A nanobody against a Clostridium putative Se/S carrier protein-like domain

The target was a putative Se/S carrier protein-like domain-containing protein from Clostridium, or possibly one domain of it: MKFKYLVVLVSNNHSTLLYKNLLRKGCEIDLISAPSNISRGCAKAIRFNESDTAIVVQEIKNNKIIVKGIYRIVNENNSISYVPV

The starting binder was a 126-residue nanobody: QVQLQESGGGLVQPGSSLRLSCAASGFTLGKSDMHWVRQAPGKGPEWVSIISGVDGSTNYATSVKGRFSISRDNPSKTLYLQMNSLRPEDSAVYYCARPSLDHDSSGDSAEPDFYRGQGTQVTVSS

Structure prediction before any mutation:
């Protein structure tokens, strides 16, 4: 199972809301701590599959969720980097 | 400004082939993740395929794998979806799409979008 995208949230309330809504919509997602080179502290991020991109963006817009960014997850030779879209 | 324009749809019989085109402007096609998505009446959007802006690798929804092929021609700024062995359940409006994040030059928040064109109708009728 390969997650291709990461969305970094600004608040825990928004991360919880988005996570629950995406699960209810049947998305296969993972809630993690935001990578430290993107956001310091206790920020949360959601990894999602390329197939769920439209649903994720729609839910963010419909619920007026504040995001810090959306990143493509690049995995090369066991090294993971995040490229902003 | 970013523009995407789909074409090549039509009314065809089951088992037919169609090739969809997506004319792209306002960004570098070959460096962007490009998706095809489709939407049938009364349904939410359904992802179909991606071609990666990083390495050109492709992926497909299980429902179309083996029948559909995504490609692009960077000099002509055109994305394609070759659809073979079409079935009635493939009927939908097809969109090419590009994920993006709109910032103003001084904003500390981002407005995500999944830019798409107007779509092209594919109808597979028995």

Numbering here runs sequentially along each chain and follows no antibody scheme. The site combined a helical face (target T53, A54, V57, I60 and K61), neighbouring strands (including Y5, K68 to I70, and R72) and loop residues such as E50, S51 and V85. The nanobody's CDR3 lay against the helical face and reached target G69 and I70, while CDR1, CDR2 and framework W47 covered target Y5, E50, S51 and R72.

All structures and outcomes came from computational prediction, and none was measured in an assay. Each variant was built on the best design so far, called the reference, and compared with it.

F114Y added a hydroxyl to a CDR3 phenylalanine that rested on target T53, A54 and V57. Predicted binding went sharply down. The variant could not be placed reliably on the target, so any reason is an inference, but the ring may have sat too snugly against the helix to accommodate a polar tip.

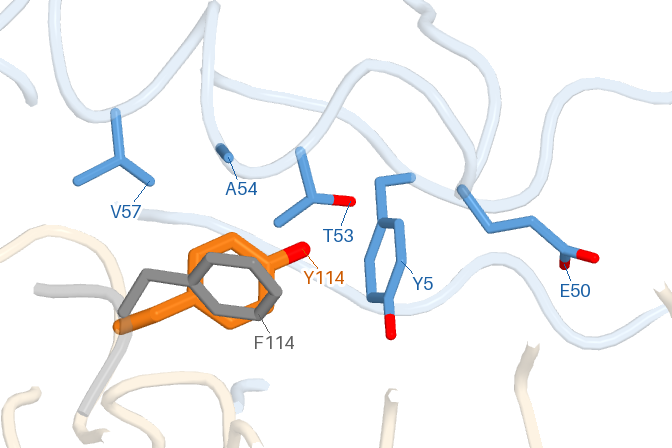
F114Y overlaid on the reference pose near target T53, A54 and V57, with the old side chain gray, the new one orange and target residues blue. These views use one predicted model apiece and draw its polar contacts as dashes; the text goes by what most predictions agree on, which may be fewer bonds.

S52A/D108E changed one residue in CDR2 and one in CDR3, neither in steady contact with the target. This variant showed better predicted binding and became the reference. Binder A52 just grazed target R72, while E108 still had no consistent partner. These contacts did little to explain the gain, and neither substitution could be credited alone.

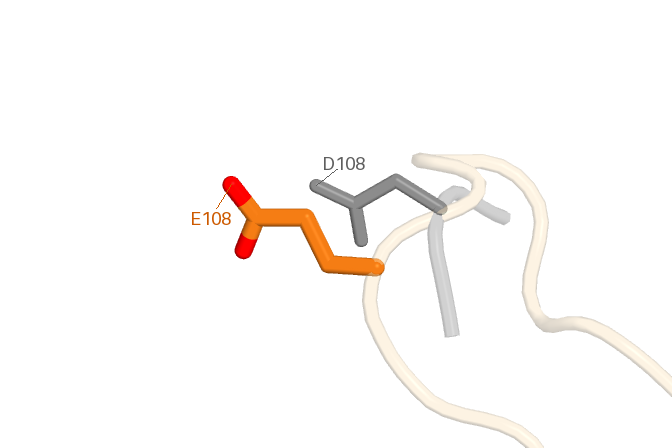
The binder's D108E substitution, with no target residue near enough to draw.

P99Y replaced a CDR3 proline that only brushed target Y5, T53 and V85. Against the reference, modelled binding was far weaker. No dependable pose emerged, and a large, rigid aromatic ring was probably more than the space between those residues could take.

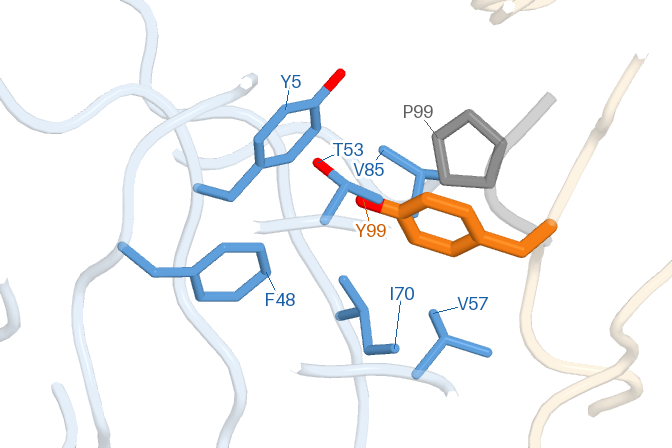
P99Y among target Y5, F48, T53, V57, I70 and V85.

S100T added a methyl group to the next CDR3 residue, which lay at the edge of target V85. The result was a loss in predicted affinity. Threonine made the same marginal contact, so the interface offered no clear explanation.

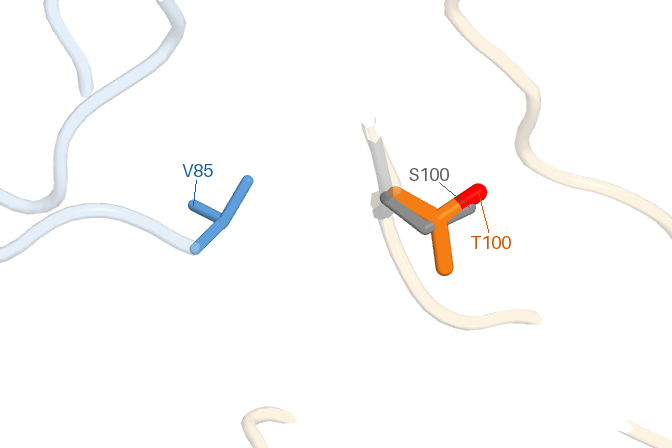
S100T beside target V85.

D113W put tryptophan in place of the CDR3 aspartate that formed a salt bridge with target K61. Computed binding fell steeply, and the complex had no trustworthy arrangement. Losing the charge pair was a likely cause, although the added bulk could also have mattered.

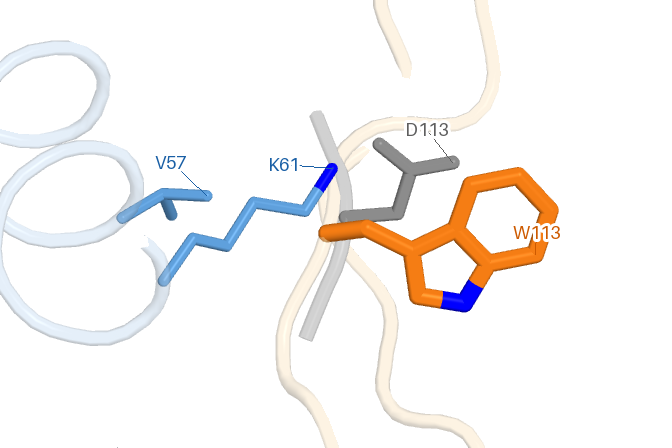
D113W with target V57 and K61.

F114Y was then made on the S52A/D108E background, where the phenylalanine still lay on target T53, A54 and V57. The variant showed much poorer predicted binding and again lacked a reliable pose. The distant substitutions had apparently done nothing to make the hydroxyl acceptable.

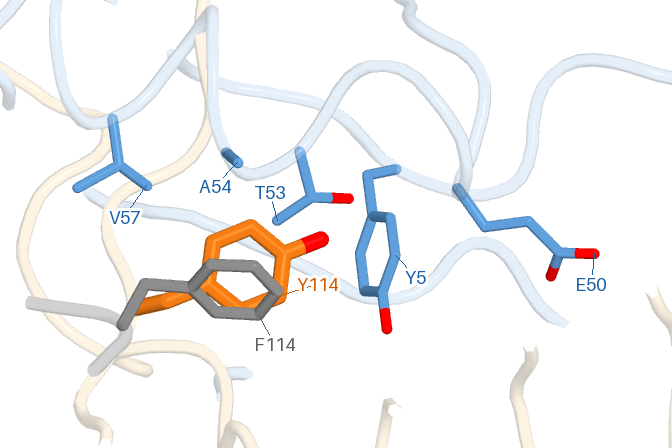
F114Y superimposed on the reference pose, with target Y5, E50, T53, A54 and V57.

P112W enlarged a CDR3 proline nestled against target V57, I60 and I70. Relative to the reference, binding was predicted to be far weaker. Yet the tryptophan kept those partners and also reached target F48, T53 and V56, while binder H35, V37 and P45 picked up target T53, A54 and Q58, respectively. A longer list of contacts was therefore no guide to the outcome. Perhaps the indole fitted only with strain, or the loop needed proline's rigidity.

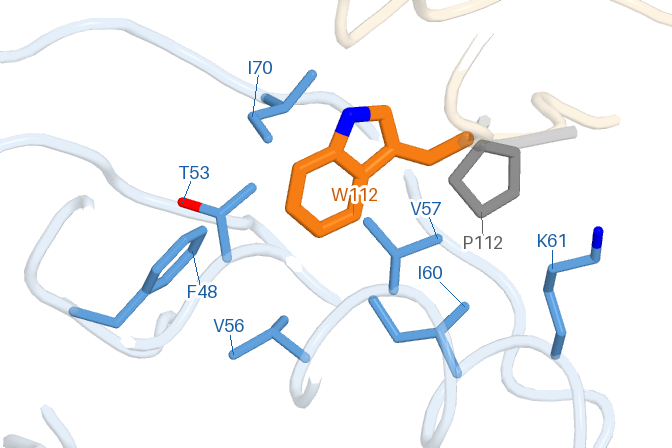
P112W among target F48, T53, V56, V57, I60 and I70.

N59Y/H103Q altered a CDR2 asparagine that hydrogen-bonded to target E50 and a CDR3 histidine with no stable contact. The pair brought a large loss in computed affinity and left the binding mode uncertain. Disrupting the bond to E50 was the more obvious suspect, but neither substitution was tested separately.

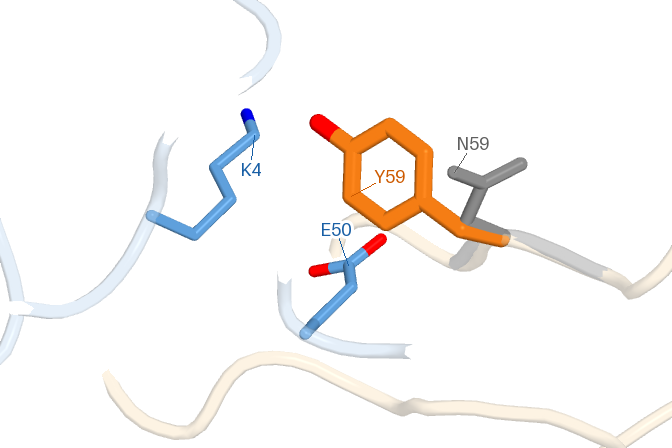
N59Y laid onto the reference pose near target K4 and E50.

F114L exchanged the aromatic ring on target T53, A54 and V57 for a smaller, branched hydrophobe. Modelled binding dropped a long way, with no convincing placement of the nanobody. Hydrophobicity alone seemed insufficient here, possibly because leucine could not cover the helix as the flat ring did.

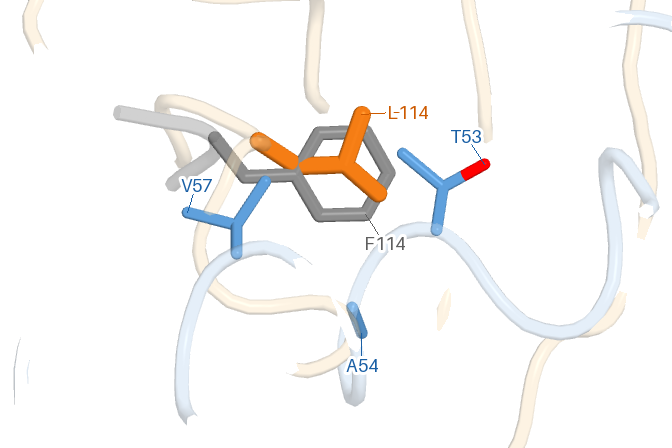
F114L overlaid on the reference pose at target T53, A54 and V57.

I50N introduced an amide where a CDR2 isoleucine leaned on target E50. This variant showed much poorer binding in the prediction, and its pose was unresolved. A glutamate has a nonpolar stem as well as a charged end, and isoleucine may have supplied packing that asparagine could not.

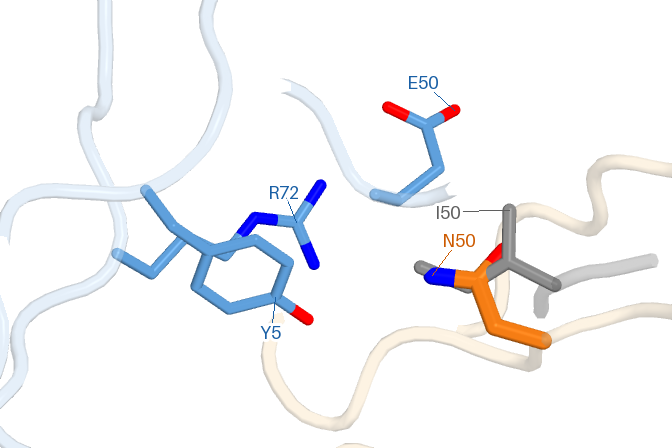
The binder's I50N substitution with target Y5, E50 and R72.

H35R/I50E replaced that same isoleucine together with a CDR1 histidine that touched and hydrogen-bonded to target Y5. Compared with the reference, expected binding was far weaker, and no credible complex formed. The new glutamate might have been repelled by target E50, and arginine might have crowded Y5, but their effects could not be separated.

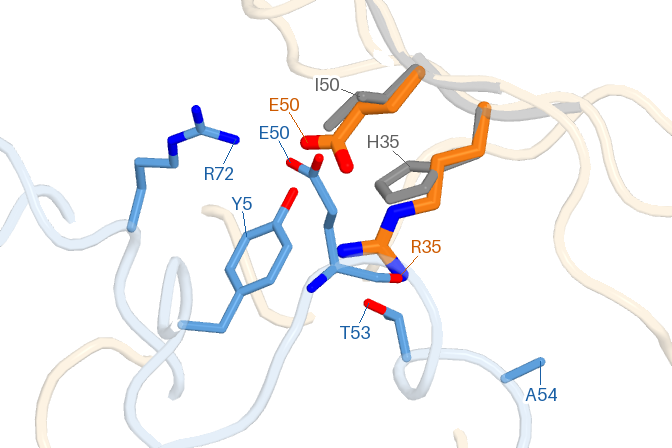
H35R/I50E superimposed on the reference pose near target Y5, E50, T53, A54 and R72.

F114W offered a larger ring system to the patch of target T53, A54 and V57 that phenylalanine covered. It gave a large loss in predicted affinity, without a well-defined pose. With tyrosine, leucine and tryptophan all disfavored, this patch appeared to select closely for phenylalanine's size, shape and lack of polarity.

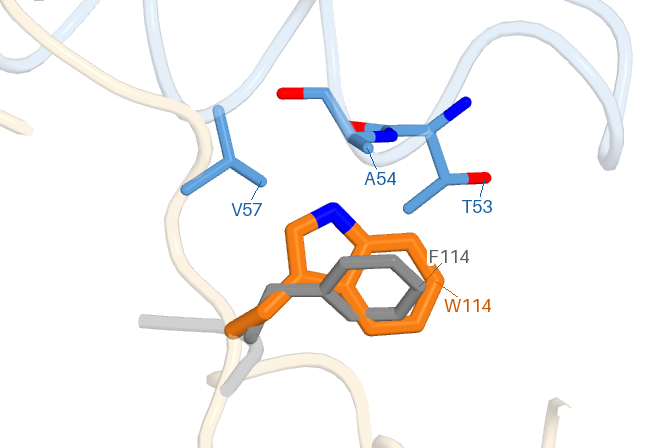
F114W laid onto the reference pose at target T53, A54 and V57.

P112E placed a carboxylate where proline met target V57, I60 and I70. Predicted binding was down heavily, and the nanobody found no assured position. Burying a charge among these hydrophobic residues would be costly, even with target K61 nearby. As with tryptophan, losing proline's backbone constraint may have contributed.

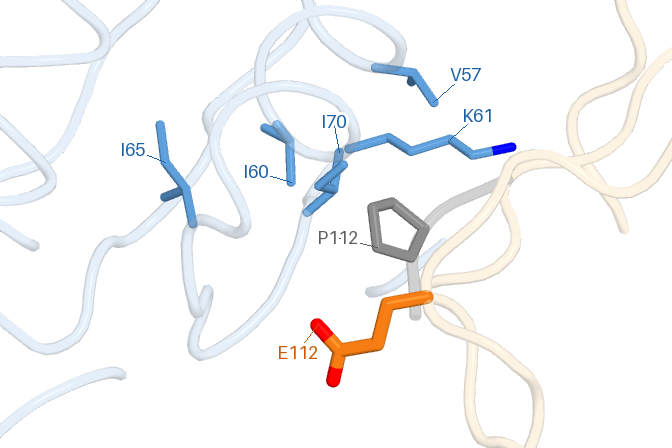
P112E near target V57, I60, K61, I65 and I70.

L101V shortened a CDR3 leucine that sat against target G69. The variant showed better modelled binding and was carried forward. Valine contacted both G69 and I70 of the target. Elsewhere, binder A52 settled onto target R72, binder P112 reached target V67, and binder A110 made a main-chain hydrogen bond with the backbone of V67. The shorter side chain plausibly let the whole loop seat more closely.

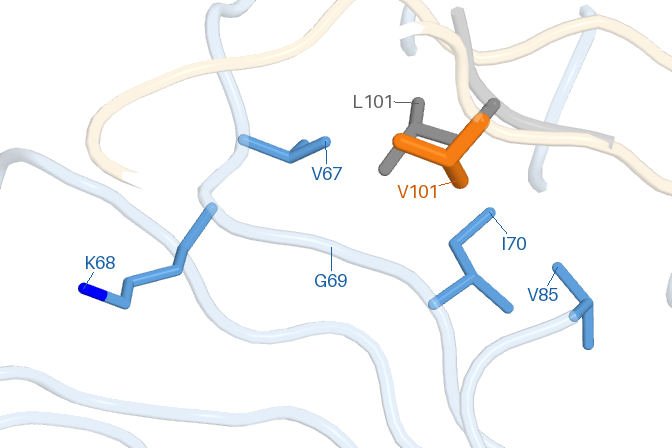
L101V with target V67, K68, G69, I70 and V85.

H103Y changed a CDR3 histidine that by now skimmed target K68. Against the reference, computed binding was stronger, and the substitution was kept. Tyrosine hydrogen-bonded to the backbone of K68, and binder P99 came into firmer contact with target V85. The longer side chain probably reached a backbone group that histidine could not engage.

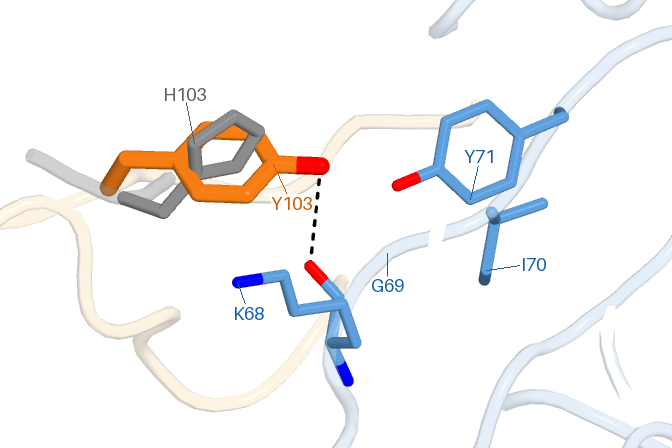
H103Y alongside target K68, G69, I70 and Y71.

P99L replaced the proline now resting on target V85. This produced a gain in predicted affinity and a new reference. Leucine spanned target Y5, T53 and V85. Binder I50 gained contact with target Y5, binder V101 reached target V85, and binder Y103 hydrogen-bonded to the backbone of target I70. In exchange, binder D33 lost its salt bridge to target R72, and binder H35 lost both its hydrogen bond and its packing with Y5. Leucine seemed to fill a hydrophobic space well enough to outweigh those losses. Tyrosine may have been too bulky or polar for it, though that had been tried on an earlier background.

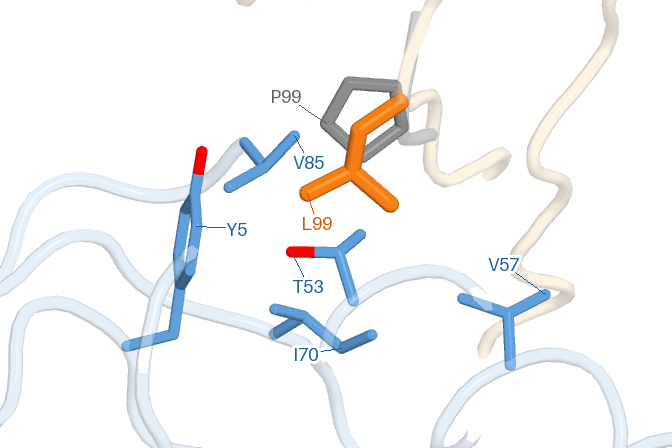
P99L among target Y5, T53, V57, I70 and V85.

V101D/E108D put a charge in place of the valine on target I70 and V85, and shortened a glutamate that lightly touched target V10, V67 and K68. Modelled binding went far down. Binder D101 contacted target G69 and I70 and hydrogen-bonded to the I70 backbone, but lost V85, while D108 grazed only K68. Binder D33 recovered its salt bridge and H35 its interactions with target Y5, whereas binder H35, I50 and Y103 lost their packing on target T53, Y5 and G69, respectively. The cost of desolvating a carboxylate at a nonpolar spot was the likeliest reason, although V101D was not tested alone.

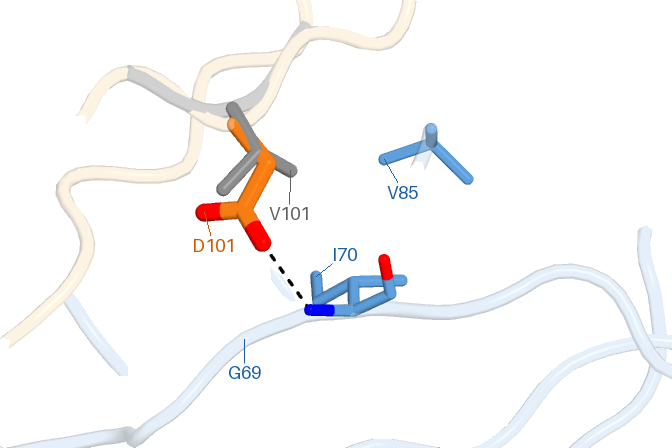
V101D with target G69, I70 and V85.

D33I substituted a hydrophobe for the CDR1 aspartate that lay against target Y5 and hydrogen-bonded to it. The variant showed poorer predicted binding and was not kept. Isoleucine touched target Y5 and V85 but could not make the hydrogen bond. Binder D55 gained a salt bridge to target R72, and binder V54 lost contact with target V83. The polar bond to Y5 was probably worth more than the added nonpolar contact.

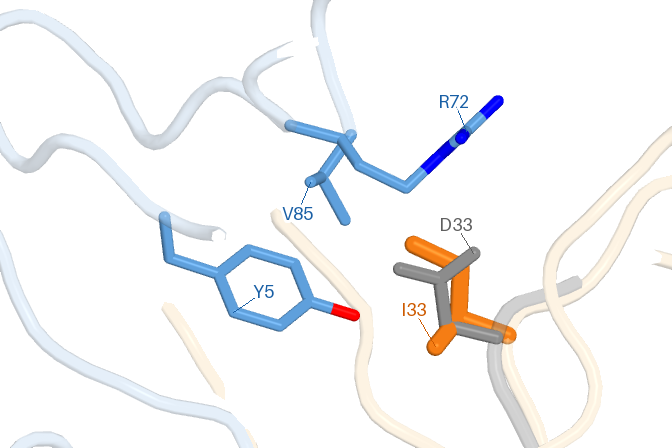
D33I near target Y5, R72 and V85.

The best design overall carried S52A/P99L/L101V/H103Y/D108E. It had a confidently modelled interface and was predicted to bind far better than the start.

Its sequence was: QVQLQESGGGLVQPGSSLRLSCAASGFTLGKSDMHWVRQAPGKGPEWVSIIAGVDGSTNYATSVKGRFSISRDNPSKTLYLQMNSLRPEDSAVYYCARLSVDYDSSGESAEPDFYRGQGTQVTVSS

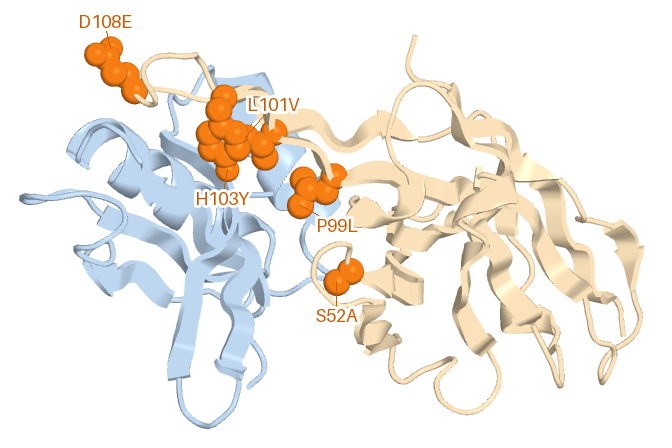
The whole final complex, with the target pale blue, the binder pale orange and the side chains that differ from the start as orange spheres.

Taken together, the predictions favored a closely fitted CDR3. On the helical face, that meant phenylalanine at binder position 114 over target T53, A54 and V57, proline at 112 against target V57, I60 and I70, and aspartate at 113 opposite target K61. Toward the strands, they favored medium-sized aliphatic side chains, with leucine at 99 between target Y5, T53 and V85, and valine at 101 on target I70 and V85. Binder Y103 and the main chain of A110 added hydrogen bonds to the target's backbone, and serine was preferred to threonine at 100.

Outside CDR3, the favored design kept binder D33 hydrogen-bonded to target Y5, a hydrophobic I50 against target Y5 and E50, and N59 hydrogen-bonded to target E50, although N59, like positions 35, 52 and 108, was never varied alone. The predictions argued against large aromatics at binder 99, 112 and 113, against polar or charged side chains at the packing positions 50, 101 and 112, and against even conservative replacements of F114.